# Substitutions in a minibinder for a Bet v I/Major latex protein domain

The target is a Bet v I/Major latex protein domain-containing protein from Pteridaceae.

Target sequence: MEVGGKVECAVAAKRMWKAAFEDGHTCMPKAVTHAISHVSYDGPGFSQGSLRTIHLHRSYAEHLSQEQHPQHVVYHVKEQLEKVDPQNFKMKGKFLEGGFLNILVKKYTQSVHIEGTSPNTCIVHWYVEYEALSEEHQAHILTVFQELVPLGYKAIESYLLSHDDYKE

Starting minibinder: SAARRARLAIMAAVFQLGIPPAEARRYLRRASPPGEPPTVEDMRRALEEIARENPDINPYNIEYVREMLDRLERRIRAAR

Predicted structure:
Amino acid sequence: MEVGGKVECAVAAKRMWKAAFEDGHTCMPKAVTHAISHVSYDGPGFSQGSLRTIHLHRSYAEHLSQEQHPQHVVYHVKEQLEKVDPQNFKMKGKFLEGGFLNILVKKYTQSVHIEGTSPNTCIVHWYVEYEALSEEHQAHILTVFQELVPLGYKAIESYLLSHDDYKE
Amino acid sequence: SAARRARLAIMAAVFQLGIPPAEARRYLRRASPPGEPPTVEDMRRALEEIARENPDINPYNIEYVREMLDRLERRIRAAR
Repeated sequence: MEVGGKVECAVAAKRMWKAAFEDGHTCMPKAVTHAISHVSYDGPGFSQGSLRTIHLHRSYAEHLSQEQHPQHVVYHVKEQLEKVDPQNFKMKGKFLEGGFLNILVKKYTQSVHIEGTSPNTCIVHWYVEYEALSEEHQAHILTVFQELVPLGYKAIESYLLSHDDYKE
Repeated sequence: SAARRARLAIMAAVFQLGIPPAEARRYLRRASPPGEPPTVEDMRRALEEIARENPDINPYNIEYVREMLDRLERRIRAAR
């Protein structure tokens, strides 16, 4: 099963690639200050074969769970970077721990390609392949990914539009 | 489903509006009837209160969240 979409961004493709991926450990905590506490790697940074862990602020993680059972608090998202192609702004990752695992899906992967559309604009093409936790989750999975994936890129875009990071 | 709407509202407020998660939840709770899960209309009321009380938030970010709520409502109606 899969879901995908496009996010139109008013920043150059290379700039979005640096902020969201290549230097995401620096940018994400600044762009989403109250949600992401830090990003860590097992391996040489954002590169093929590395494990990327996005760590959430405890307050953010716990407030998200207050509408559901406390045993389902997610404090991190761990992803194995299966493909990283910085020349073409492409990546593929498999989620190993946290995120939506055992909440909505049994397993899922993402694939991302950032396409430059002008010197200062891009489109983020994203795809998620998943196995739903159950059939009754499927409509909700589509809604969650279709709203949450763009939310991350729009937060990074908003940060970049008000700062000079990665301009050249 | 209502719990998922609350989670989405908190995520949107934190990601787009730069609101701490405890504050986002307070806005959502104030806009909702006591003891009831939030509706999309409750989420809209919370958003407009955030915008009014936080005039330094970029209006484009407020509008992005407003459009997200409109999309969410259309999806809920289409699923019936």

Every structure and every shift in binding described here is a computational prediction, with no measurement to confirm it.

## A12S/R75Y

What happens with A12S in the binder's helix 1 and R75Y in helix 4? The candidate ranks far worse than the starting design, which remains the parent. In the parent, Ala12 rests against target Leu151, while Arg75 contacts target Thr143 and Gln146 and forms a salt bridge with Glu147. The candidate cannot be placed reliably on the target, so its contacts offer no explanation.

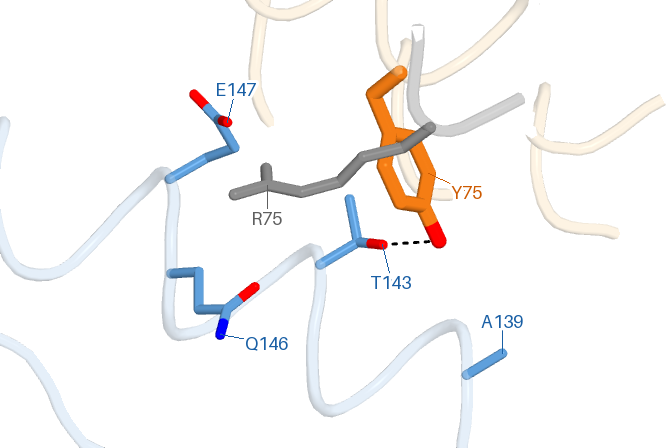
R75Y, with the old side chain in gray, the new one in orange, and target Ala139, Thr143, Gln146 and Glu147 in blue. The close-ups each come from a single predicted structure, whose polar contacts are dashed; some don't hold up in repeat predictions, and the text doesn't count them.

## R4L/R25F

How does the binder fare with R4L in helix 1 and R25F in helix 2? It ranks better and becomes the parent. Leu4 gives up arginine's hydrogen bond to target His140 but still lies against that ring and also reaches Val144. Phe25 sits against target His63 and Gln66, without the old hydrogen bonds to them or the salt bridge to Glu67. Nonpolar packing may suit these patches, though either substitution could account for the gain.

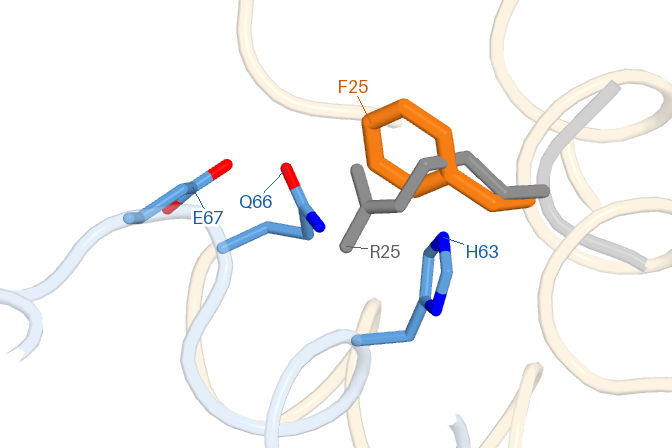
R25F beside target His63, Gln66 and Glu67.

## M11W/G18Q/M68K

What does M11W/G18Q/M68K do? It is predicted to be highly damaging. Binder Met11, in helix 1, nestles among target Tyr60, Leu64 and Leu148, and tryptophan loses Tyr60. In the binder's loop, Gln18 gains a hydrogen bond to the backbone of target Ala31, and in helix 4, Lys68 forms a salt bridge with target Glu147. A rigid indole may fit poorly where flexible methionine fits well, but its effect is not isolated.

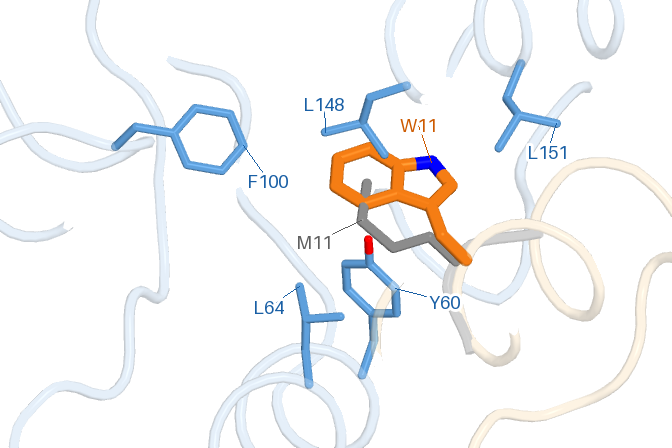
M11W among target Tyr60, Leu64, Phe100, Leu148 and Leu151.

## A12Y/P20Y

Where do the two tyrosines of A12Y/P20Y leave the design? It ranks far worse than the parent. Tyr12 keeps alanine's contact with target Leu151 and adds a hydrogen bond to Glu147, while Tyr20, in the loop, still meets target His34. However, binder Tyr64, Met68 and Arg75 all lose contacts, which suggests that bulk at position 12 may disturb helix 4.

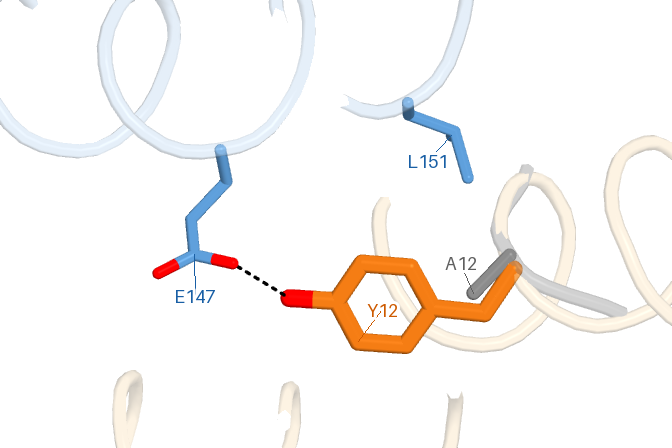
A12Y next to target Glu147 and Leu151.

## L8Y/M11L/P20L

How does L8Y/M11L/P20L compare with the parent? It ranks much worse. Binder Leu8 only grazes the target, whereas Tyr8 lies against Glu147 and Leu148 and hydrogen-bonds to the backbone of Thr143. Leu20 keeps the contact with target His34, but Leu11 no longer touches target Leu64. The shorter, branched leucine may be unable to span the patch that methionine covers.

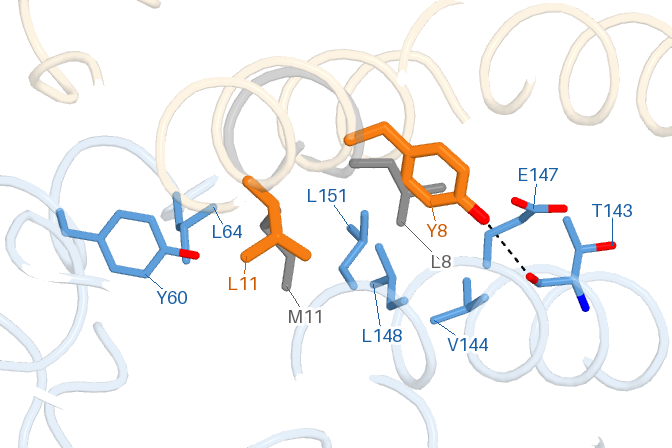
M11L and L8Y with target Tyr60, Leu64, Thr143, Glu147 and Leu148.

## R7I/V14F

What comes of R7I/V14F, both in helix 1? The pair is predicted to be severely damaging. The parent's Arg7 lies along target Leu64 and hydrogen-bonds to its backbone, and Val14 tucks against target His34, Ala35 and Tyr60. Isoleucine's side chain cannot make that bond, and phenylalanine may crowd the valine's site. Both ideas are tentative, since the candidate has no dependable bound model.

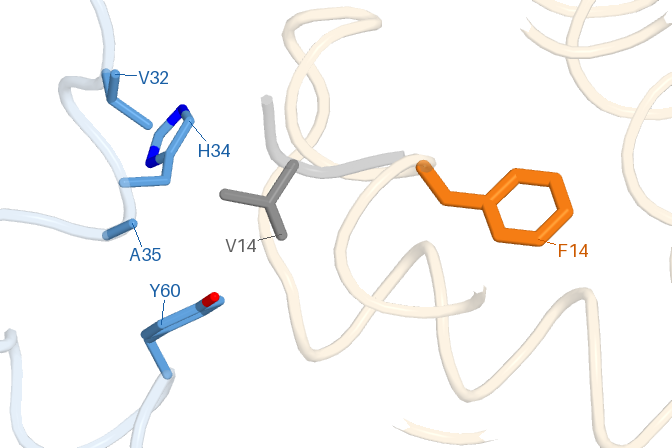
V14F overlaid on the parent's pose, with target Val32, His34, Ala35 and Tyr60.

## A3Y/I19S

What is the effect of A3Y in helix 1 with I19S in the following loop? The result ranks far worse. In the parent, Ala3 just brushes target Glu67, and Ile19 scarcely meets target His34. No convincing pose emerges for the candidate, and such slight original contacts do not explain the drop.

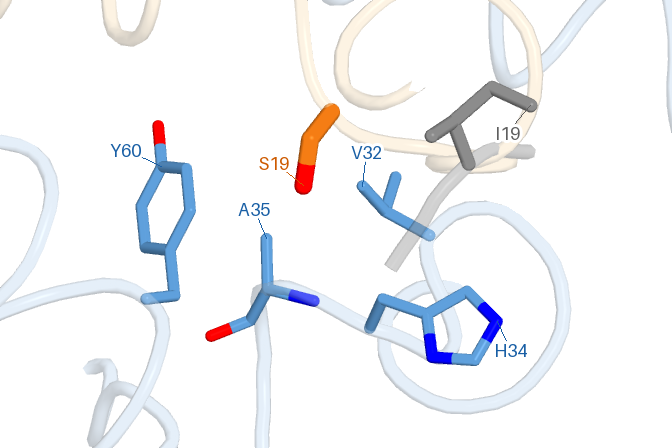
I19S superimposed on the parent's pose, near target Val32, His34, Ala35 and Tyr60.

## M11F/P21D/F25E

How does the design respond to M11F/P21D/F25E? It ranks much worse than the parent. Phe11 keeps target Tyr60 and Leu148 but trades Leu64 for Leu151. In helix 2, Asp21 hydrogen-bonds to target Ser59 and His63 while losing His34, and Glu25 bonds to target His63 while losing Gln66. The new bonds may not repay the cost of stripping water from two carboxylates, although Phe11 could also be responsible.

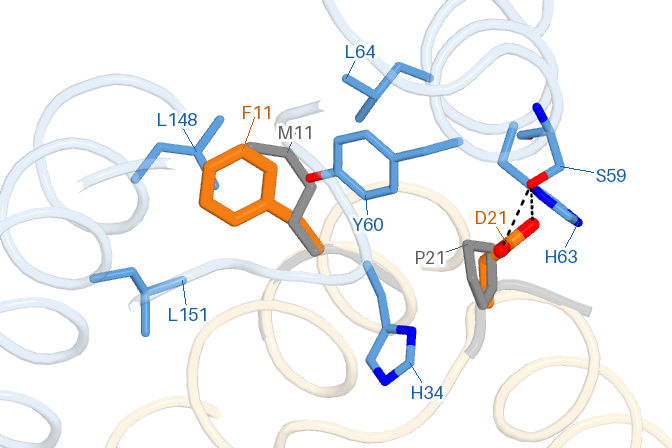
P21D and M11F with target His34, Ser59, Tyr60, His63, Leu64 and Leu148.

## L8F/R75E

What follows from L8F/R75E? This pair is predicted to be damaging. Phe8 makes fuller contact than leucine, against target Glu147 and Leu148, but binder Leu4, Met11 and Ala12 along the same helix all lose packing. Glu75 stays against target Thr143 and exchanges the Glu147 salt bridge for a hydrogen bond to His140. A shifted helix or repulsion between the glutamates could contribute.

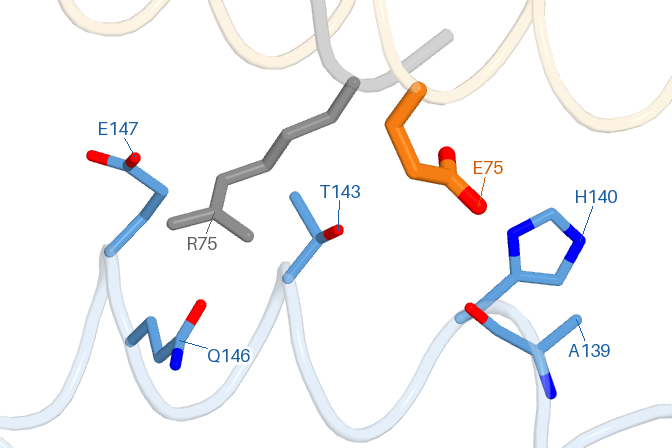
R75E alongside target His140, Thr143, Gln146 and Glu147.

## P20T/F25H

What about P20T/F25H? These substitutions are predicted to be tolerated: the candidate ranks about level, and the parent stays. Thr20 meets target His34 as proline does. His25 preserves the packing against target His63 and Gln66 and adds hydrogen bonds to both and to Glu67. Either ring seems acceptable at position 25, with no evident net benefit from the extra polar contacts.

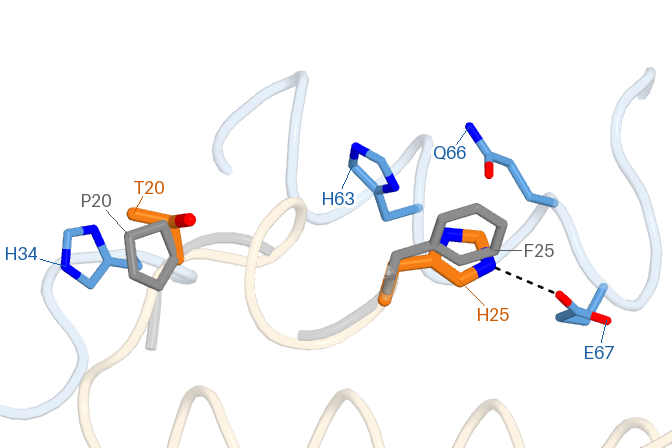
F25H and P20T with target His34, His63, Gln66 and Glu67.

## M11F/M68F

What happens when two methionines become phenylalanines in M11F/M68F? The candidate ranks far worse. Phe68 retains the contacts with target Glu147 and Leu151, while Phe11 again lacks the one with target Leu64. Tryptophan and leucine miss part of the same patch, so methionine's reach and flexibility may matter more than hydrophobicity alone.

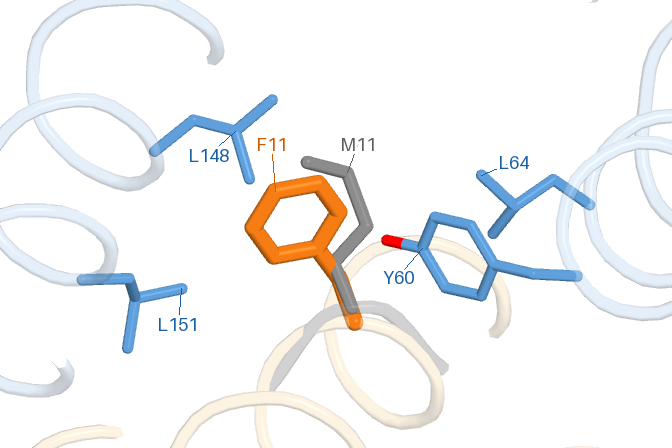
M11F amid target Tyr60, Leu64, Leu148 and Leu151.

## V14I/P21A

How does V14I/P21A turn out? It is predicted to be strongly damaging. Ile14 touches the same target residues as valine, but binder Met11 and Phe15 both lose target Tyr60, and Met11 also loses Leu64. Ala21 keeps target Tyr60 and His63 but lacks proline's contacts with His34 and Ser59. Packing around Tyr60 appears sensitive to even small changes in shape.

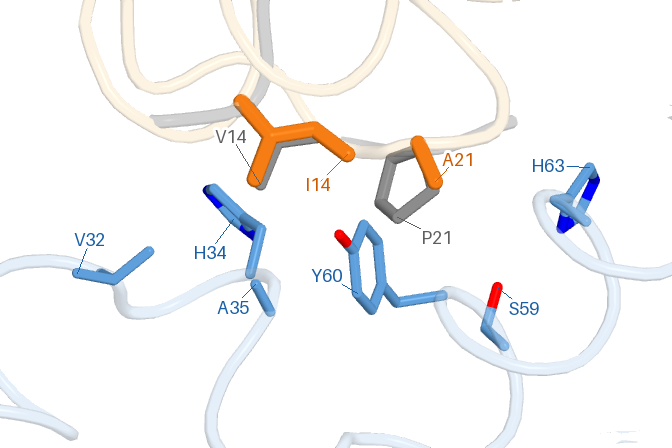
V14I and P21A with target His34, Ala35, Ser59, Tyr60 and His63.

## M68Q/L72R

What do M68Q and L72R do in helix 4? Together they rank much worse. Met68 lies against target Glu147 and Leu151, whereas Gln68 only skims Glu147. Arg72, replacing a leucine that hardly reaches the target, forms a salt bridge with Glu147, but binder Arg71 loses its own. The candidate seems to relocate a charge pair while giving up nonpolar contact.

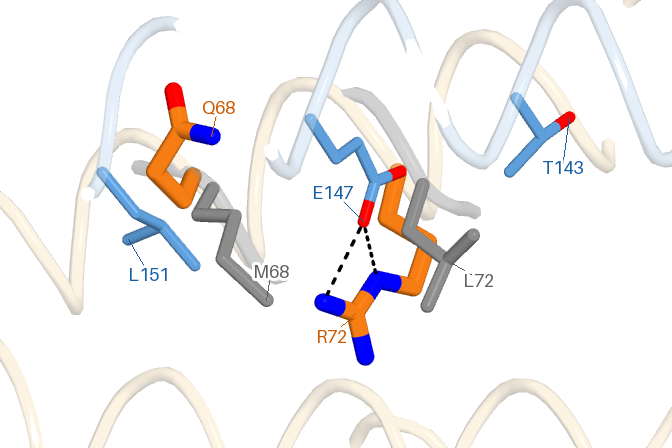
M68Q and L72R facing target Thr143, Glu147 and Leu151.

## M11W/A12I/F15W

What results from the larger helix 1 side chains of M11W/A12I/F15W? The combination is predicted to be very damaging. Ile12 still meets target Leu151. Trp15 gains target Ile36 and a hydrogen bond to Tyr60 but loses Ala155, and Trp11 again misses target Tyr60. Overfilling the center of the interface is a plausible cause.

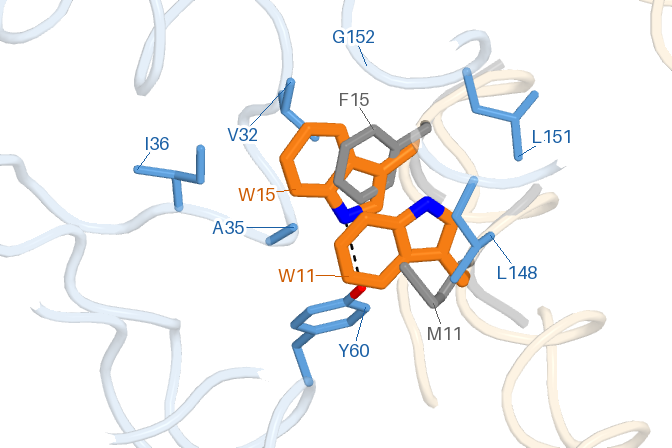
F15W and M11W among target Val32, Ala35, Ile36, Tyr60, Leu148 and Gly152.

## L4R/R71E/L72V

Where does L4R/R71E/L72V rank? Far worse than the parent. Restoring Arg4 keeps target His140 but gives up Val144. Glu71 loses arginine's salt bridge to target Glu147, and neither it nor Val72 holds a steady contact. An acid near Glu147 is probably unfavorable, though the lost packing at position 4 may matter too.

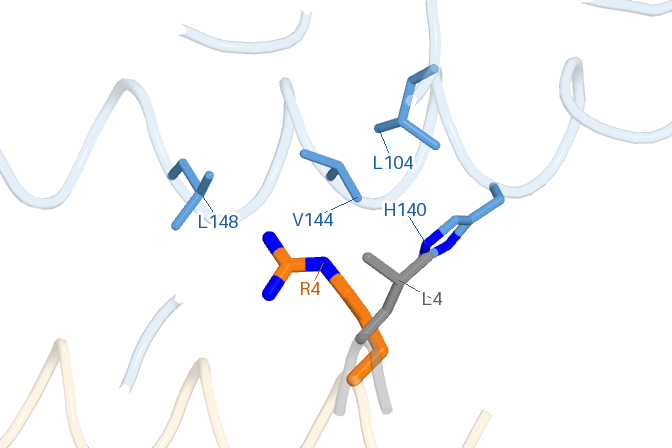
L4R near target Leu104, His140, Val144 and Leu148.

## A9V/A13L/Q16K

What does A9V/A13L/Q16K do in helix 1? It is predicted to be advantageous, and this candidate takes over as the parent. Gln16 leans on target Lys154, while Lys16 also lies along Leu151 and hydrogen-bonds to Ser158, using both its hydrocarbon stem and its polar tip. Positions 9 and 13 have no lasting target contact before or after, so any contribution from them may come through the binder's own fold.

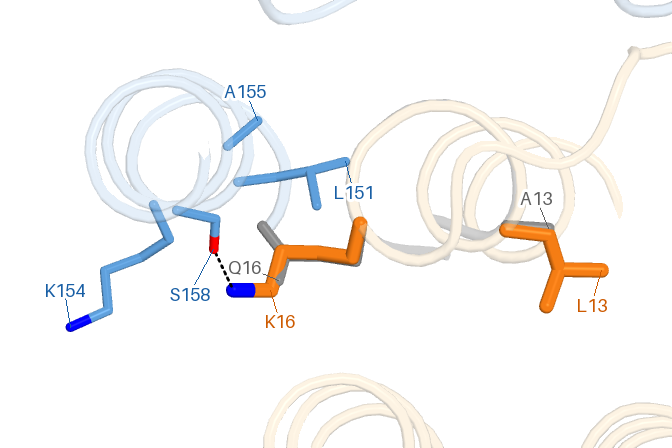
Q16K and A13L with target Leu151, Lys154, Ala155 and Ser158.

## F15Y/K16N

How does F15Y/K16N compare with this parent? It ranks about the same and is not carried forward. Tyr15 keeps phenylalanine's contacts with target Val32, Ala35, Tyr60, Gly152 and Ala155, losing Leu151. Asn16 replaces lysine's contacts with a hydrogen bond to the backbone of target Leu151. This suggests that a positive charge at position 16 is not essential.

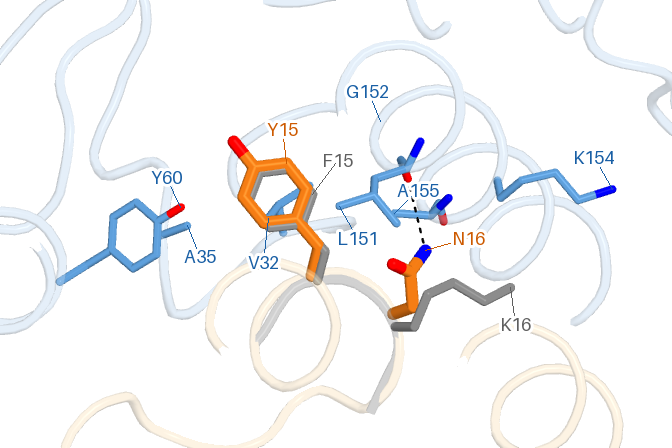
F15Y and K16N with target Val32, Ala35, Tyr60, Leu151, Lys154 and Ala155.

## The design with R4L/A9V/A13L/Q16K/R25F

The best design combines R4L/R25F with A9V/A13L/Q16K. It ranks far better than the start, and its interface is predicted with confidence.

Final sequence: SAALRARLVIMALVFKLGIPPAEAFRYLRRASPPGEPPTVEDMRRALEEIARENPDINPYNIEYVREMLDRLERRIRAAR

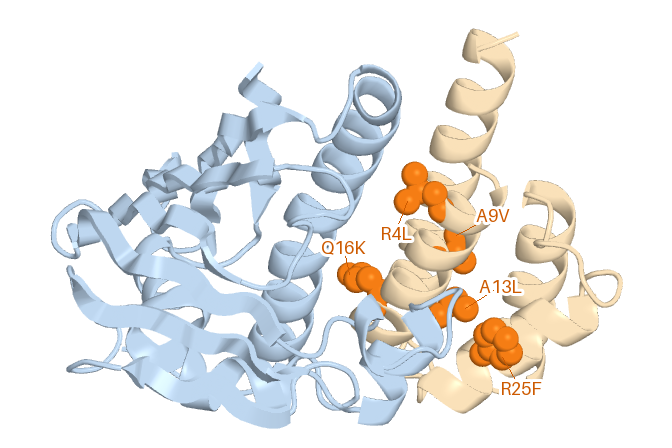
The whole final complex, with the target in pale blue, the binder in pale orange and the side chains that differ from the start as orange spheres.

## What this target wants from a binder

The predictions favor a closely fitted nonpolar face on helix 1. Binder Met11 spans target Tyr60, Leu64 and Leu148, Val14 meets His34 and Tyr60, and small Ala12 sits against Leu151. Phenylalanine or tyrosine at position 15 fills the site lined by target Val32, Ala35, Tyr60 and Gly152. Binder Arg7 and Ile10 add contact with target Leu64.

Around this center, the predictions favor leucine at 4 against target His140 and Val144, proline at 21 against Ser59 and Tyr60, and a phenylalanine or histidine ring at 25 against His63. Position 16 accepts lysine or asparagine, and position 20 proline or threonine. On helix 4, the preferred designs keep Met68 and Arg71 against target Glu147, and Arg75 against Thr143.

The changes to avoid are those seen in poorly ranked candidates: replacing Met11, enlarging positions 8, 12 or 14, putting tryptophan at 15, and placing acids at 21, 25, 71 or 75. Every candidate carries several substitutions, so these single-position preferences remain inferences. Overall, the predictions favor preserving the central packing over adding hydrogen bonds or salt bridges at its expense.